Target, the bacterial transcriptional regulator MntR: MYESGEDYLEAILRLQLENGFVRSVDVAHKLAVSRPSVSRAMGLLEKDGYIEFSMGNMIKLTEQGQKVAEDIYGRHKLLTAFLQKITGVPEDQAEENACRVEHDIDPDIVAGISKWMEENGGSADGSAEK

Starting binder, an 85-residue minibinder: MSRREKYEVLERFVRIALEDAAAGEGPIEELVEEILNAARYFMGSYDELAEIKEEAYRDFQARHGRRADEEVLRVLREVGRRVSQ

Predicted starting complex, target first:
Amino acid sequence: MYESGEDYLEAILRLQLENGFVRSVDVAHKLAVSRPSVSRAMGLLEKDGYIEFSMGNMIKLTEQGQKVAEDIYGRHKLLTAFLQKITGVPEDQAEENACRVEHDIDPDIVAGISKWMEENGGSADGSAEK
Amino acid sequence: MSRREKYEVLERFVRIALEDAAAGEGPIEELVEEILNAARYFMGSYDELAEIKEEAYRDFQARHGRRADEEVLRVLREVGRRVSQ
């Protein structure tokens, strides 16, 4: 598994949306990585201005961190919906493959996929609404 | 966030903390402090914790059966002790 700040920022955003709070241990569980690895990653993200600590253990995205996290999560959702729409595979399979692509895909390709999705039915099948 | 939404977030926080206690993750003292800090952050006081801890424990028992869990009970007792002061 690549050690990527984007993976951590996406996980933090998703945990915030799911739970309303983020603890380091929750990040470790979600990404299936060790707690020491999360601790080191959080220290680097804090130093670079992507997160802050609140009430000791809670993690909050900064404005910069939020923007990056929202961008990668937006690509994640778009690619998941796109793969489901064009292939008909189960959501779990589409999501796993979206994760493999979302960090490496050029913005112009993402924009093209987004445009195609708008022209070809959007979210009517329910898979894009997740 | 509305006060109702804050209450629900705090309740979820406590439920997750009890799962951590049951899994042996982290010292009990840290889990208790996290719960107290979350209550102050979301609700501004400890007032709701008496009800929330009971709700969270009932949820825990429903999901894991009715077996006593010593670490979970220790968290709940210490939270109860701290909020009564």

The site on the target comprises helical residues N19, V25, D26 and H29, loop residues G20, F21, R23 and G56, and strand residues S54, M55, N57, M58 and K60. The binder faces it with helices 1 and 2 and the loop between them. All structures and all effects on binding described here are computational estimates, not measurements. Each design changes the running best, initially the starting binder.

## Design 1

R12E and I16M alter helix 1, where R12 packs against target N19 and hydrogen-bonds to its backbone, and I16 rests on target F21. Predicted binding after these changes deteriorates sharply. The variant cannot be placed reliably on the target. Glutamate cannot donate arginine's hydrogen bond, a possible cause, although the two changes are not separated here.

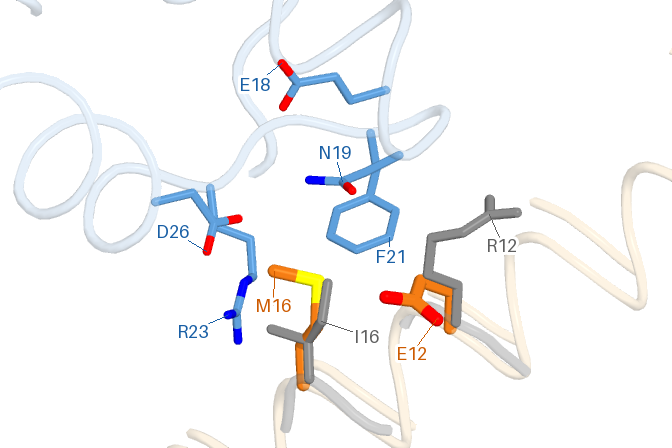
I16M and R12E near target N19 and F21, with old side chains gray, new ones orange and target residues blue. Dashes in these pictures mark polar contacts in a single prediction; the text counts only contacts that most of the models share.

## Design 2

I16M is now paired with R40L in helix 2. I16 contacts target F21, while R40 has no lasting partner on the target. Binding-wise, the variant is predicted to be improved, and it becomes the running best. M16 reaches both target N19 and F21, L40 meets target M55, and binder V9 and R12 gain contact with target F21. Broader nonpolar packing probably helps, though neither change can be credited alone. The result also points to R12E as the likelier problem in design 1.

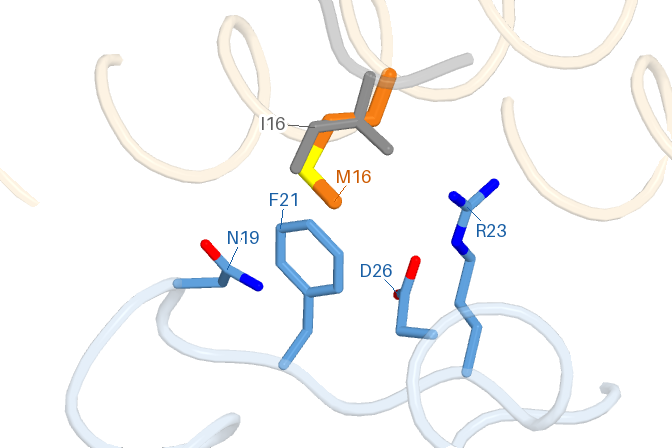
I16M beside target N19, F21, R23 and D26.

## Design 3

I28V removes one methyl group from a helix 2 residue that makes no sustained contact with the target. The change leaves the modelled hold on the target tighter and is carried forward. V28 has no regular target partner either, so the contacts do not explain the gain.

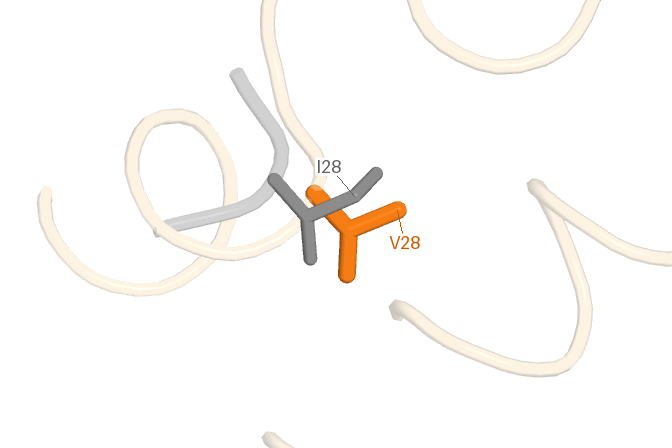
I28V, with no target residue near enough to be drawn.

## Design 4

E25A and Y41L replace two hydrogen-bonding residues. Loop residue E25 bonds to target H29, and Y41 in helix 2 bonds to target K60 while lying against target M58. With both in place, computed binding is much weaker than for the running best. No dependable bound arrangement emerges. Neither new side chain can hydrogen-bond, so two polar anchors are presumably lost together.

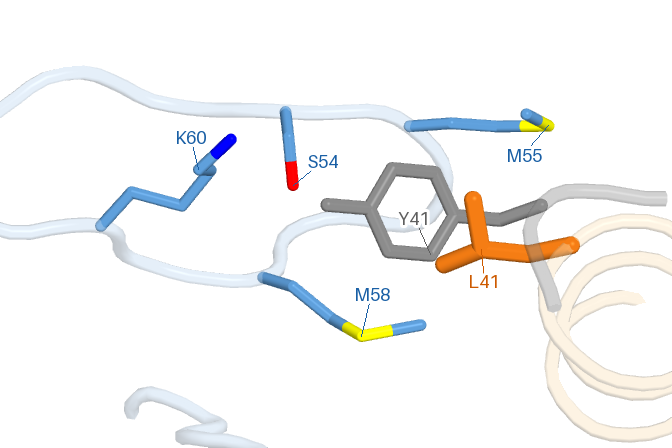
Y41L beside target S54, M55, M58 and K60.

## Design 5

D20S removes a charge from helix 1, and N37D adds one to helix 2. D20 forms a salt bridge with target R23, and N37 sits against target M55 and G56. So changed, the binder is expected to bind more strongly, and it becomes the running best.

S20 hydrogen-bonds to target R23, and D37 keeps the asparagine's contacts. A backbone hydrogen bond also appears between binder M16 and target R23, while binder E25 and E34 gain packing with target V25 and G56, respectively. The pair may let the binder settle more closely, and the salt bridge appears dispensable in this setting.

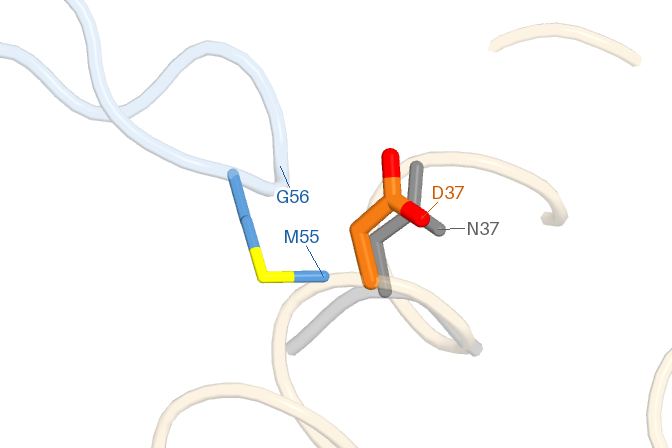
N37D beside target M55 and G56.

## Design 6

V9L and F13L change neighboring turns of helix 1. V9 contacts target G20 and F21, and F13 lies among target F21, R23 and M58. In this model, the pair appears to leave the binder far worse at binding. L9 retains only target G20, and L13 misses target M58. Binder E34 gains a salt bridge to target R23, but E34, L40 and F42 lose packing with target G56, M55 and M58, respectively. The leucines may fit poorly enough to displace helix 2.

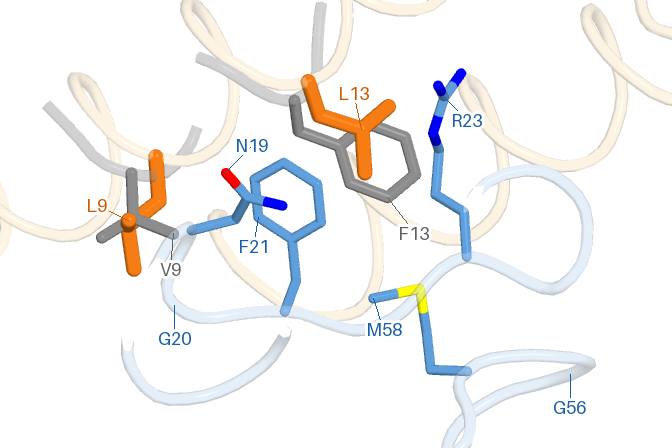
F13L and V9L near target G20, F21, R23 and M58.

## Design 7

M16E is combined with D37N, which restores the starting residue. M16 packs against target N19 and F21 and bonds through the backbone to target R23, while D37 touches target M55 and G56. Predicted binding deteriorates greatly. N37 keeps the same partners, but E16 loses target N19 and brings a negative charge close to target D26. Binder V9 also loses target F21. Charge repulsion is a plausible cause, though D37N may contribute.

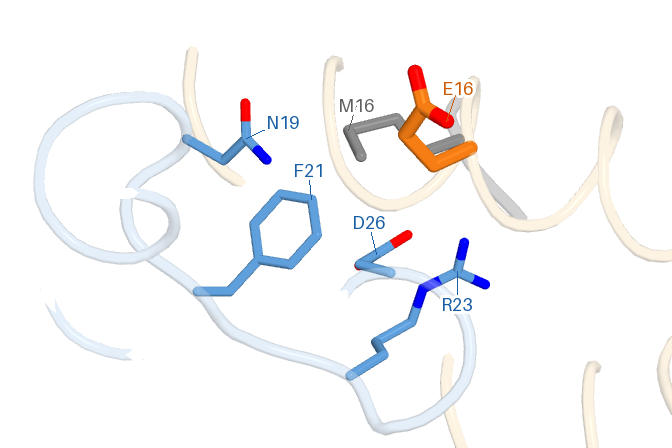
M16E beside target N19, F21, R23 and D26.

## Design 8

E25Q neutralizes the loop glutamate, which packs against target V25 and H29 and hydrogen-bonds to the latter. A38I enlarges a helix 2 residue that only grazes target G56 and M58. The variant's computed binding is severely impaired, and its position on the target is uncertain. Isoleucine may crowd the interface, or glutamine may be a poorer partner for the histidine.

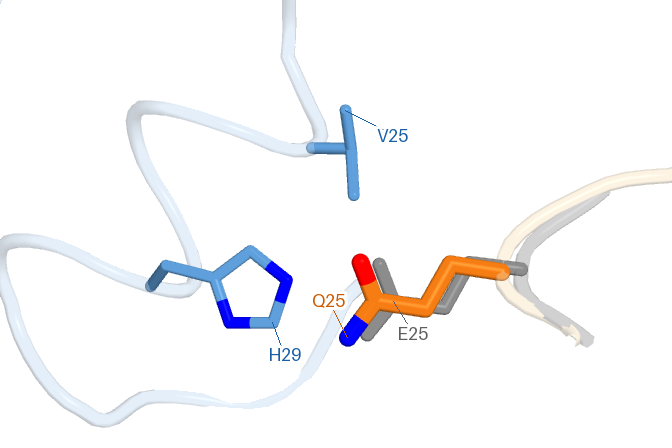
E25Q near target V25 and H29, with the variant superimposed on the earlier design's pose.

## Design 9

M16E returns with E34I. M16 contacts target N19, F21 and R23, while E34 in helix 2 lies against target G56 and N57 and hydrogen-bonds to the latter. These changes leave the predicted hold far looser. No trustworthy complex is obtained. The repulsion suggested by design 7 may recur, and isoleucine cannot replace the bond to target N57.

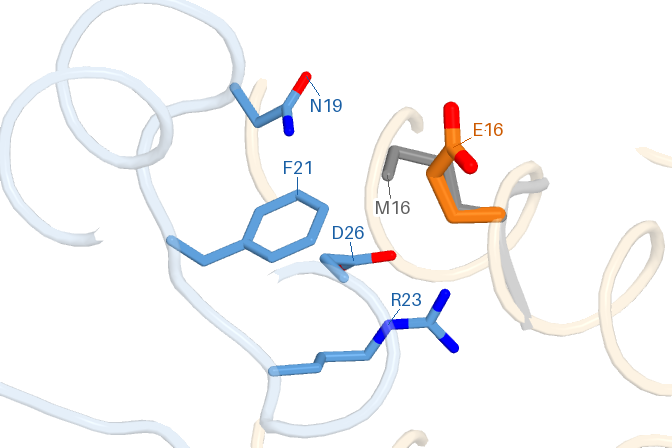
M16E near target N19, F21, R23 and D26, overlaid on the earlier design's pose.

## Design 10

F13L is paired with S20E. F13 packs with target F21, R23 and M58, and S20 hydrogen-bonds to target R23. With these in place, modelled binding is much weaker than for the running best, and the binding mode is unresolved. Glutamate could in principle pair with the arginine, but it may be too long here, or unable to offset the loss of the aromatic ring.

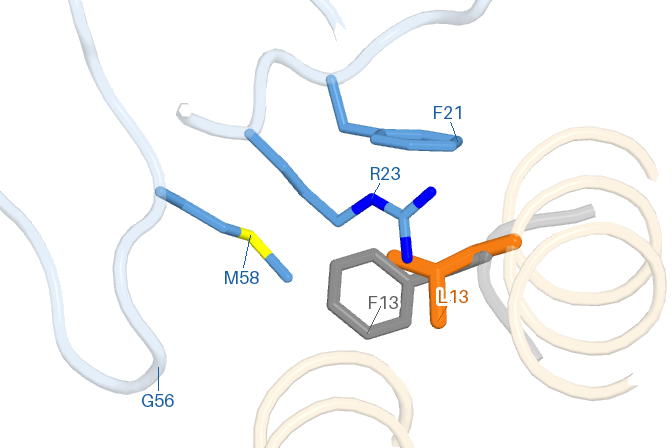
F13L beside target F21, R23, G56 and M58.

## Design 11

V9A shrinks the side chain touching target G20 and F21, and F13W enlarges the ring touching target F21, R23 and M58. The resulting binder is expected to bind far less strongly. W13 keeps all three partners, but A9 merely brushes target F21. Binder F42 gains target F21, while binder L40 loses target M55. Alanine may be too small, or tryptophan bulky enough to shift helix 2.

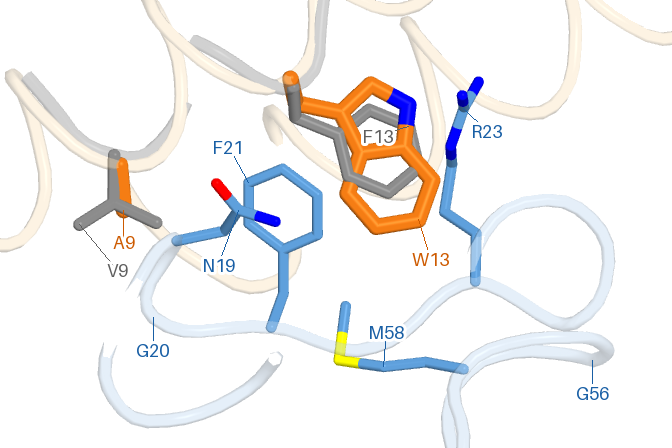
F13W and V9A near target G20, F21, R23 and M58.

## Design 12

E25M alone replaces the glutamate that rests on target V25 and hydrogen-bonds to target H29. In this model, it appears to leave the binder worse at binding. M25 makes only glancing contact with target V25, H29 and R35, and binder V9 loses target F21. A nonpolar chain of similar length apparently cannot stand in for the hydrogen-bonding carboxylate.

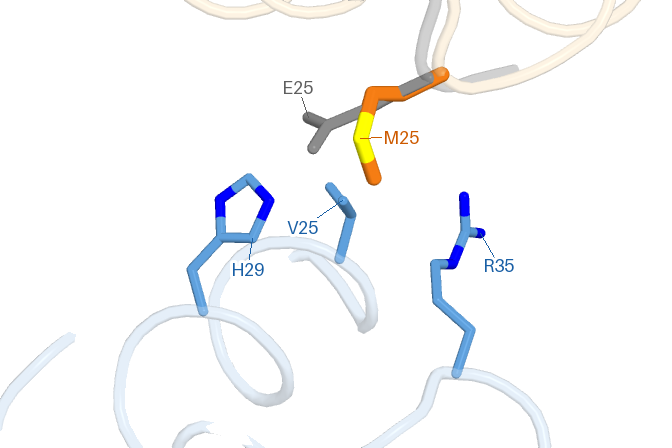
E25M beside target V25, H29 and R35.

## Design 13

F13V and E34Y alter both helices. F13 contacts target F21, R23 and M58, and E34 contacts target G56 and N57. Computed binding deteriorates markedly, with no convincing placement of the binder. Valine probably underfills the ring's space, and tyrosine may disturb the hydrogen bond to target N57.

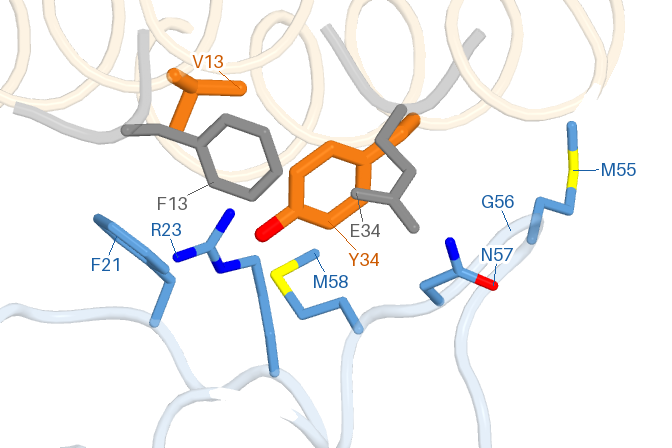
E34Y and F13V near target F21, R23, G56, N57 and M58.

## Design 14

F13E alone puts a carboxylate in place of the ring nestled among target F21, R23 and M58. Binding-wise, the variant is predicted to be heavily impaired. It adopts no well-defined position on the target. Despite the nearby arginine, this spot seems to need nonpolar packing more than an opposite charge.

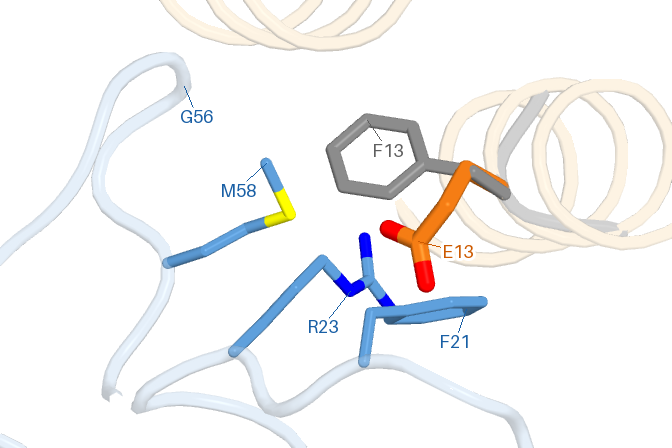
F13E near target F21, R23, G56 and M58, with the variant laid over the earlier design's pose.

## Design 15

E25I is combined with Y41F. E25 contacts target V25 and hydrogen-bonds to target H29, while Y41 packs with target M55 and M58 and hydrogen-bonds to target K60. The pair leaves the modelled hold much looser. I25 touches target V25 and R35, and F41 keeps only target M58. Both hydrogen bonds disappear, which suggests, as in design 4, that nonpolar side chains compensate poorly for them.

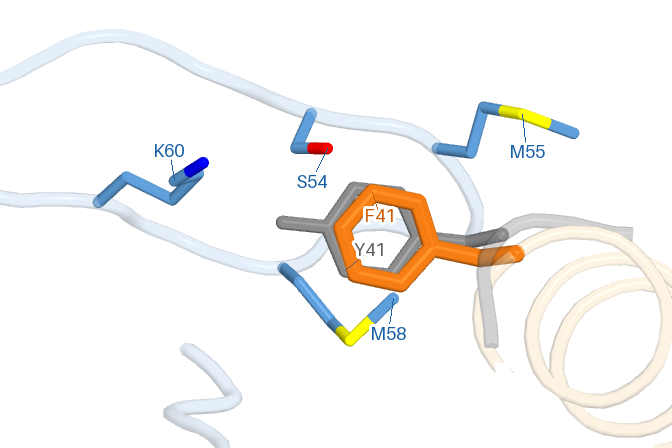
Y41F beside target S54, M55, M58 and K60.

## Design 16

R12M and S20Y change helix 1. R12 packs with target N19 and F21 and bonds to the N19 backbone, while S20 bonds to target R23. With both in place, predicted binding is far weaker than for the running best. The model yields no reliable complex. Methionine cannot supply arginine's hydrogen bond, and tyrosine may be too large for serine's place.

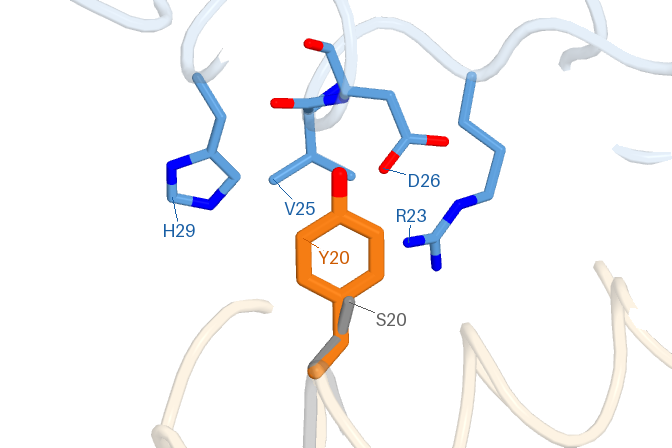
S20Y near target R23, V25, D26 and H29, superimposed on the earlier design's pose.

## Final design and target preferences

The best design overall is design 5, carrying I16M, D20S, I28V, N37D and R40L. Its interface is modelled with confidence, and its predicted binding is far better than that of the starting binder.

Final binder: MSRREKYEVLERFVRMALESAAAGEGPVEELVEEILDAALYFMGSYDELAEIKEEAYRDFQARHGRRADEEVLRVLREVGRRVSQ

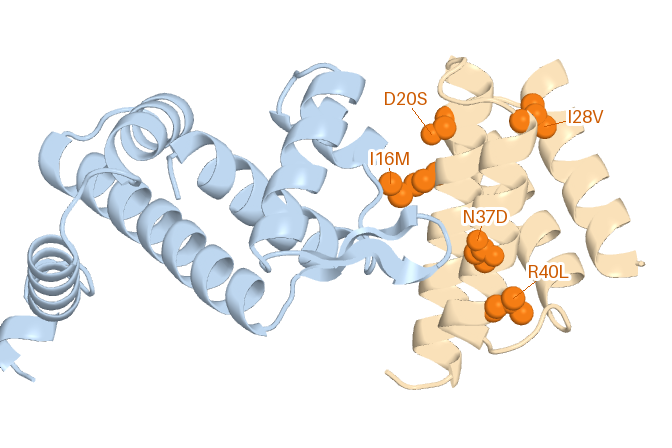
The final complex, with the target pale blue, the binder pale orange and side chains that differ from the start as orange spheres.

The predictions favor a nonpolar center over target F21, M55 and M58. On the binder, this means phenylalanine at 13, flanked by valine at 9 and methionine at 16, with L40, Y41 and F42 covering the target methionines and D37 against target M55 and G56. Valine is preferred to isoleucine at 28, away from the interface.

Around this center, they favor hydrogen bonds from binder R12 to the backbone of target N19, from a small serine at 20 to target R23, from E25 to target H29, from E34 to target N57 and from Y41 to target K60.

The clearest changes to avoid, each tested alone, are glutamate at binder position 13 and methionine at 25. Paired changes also argue, less directly, against resizing 9 or 13, placing an acid at 16 near target D26, enlarging 20 or 38, and removing the surrounding hydrogen bonds.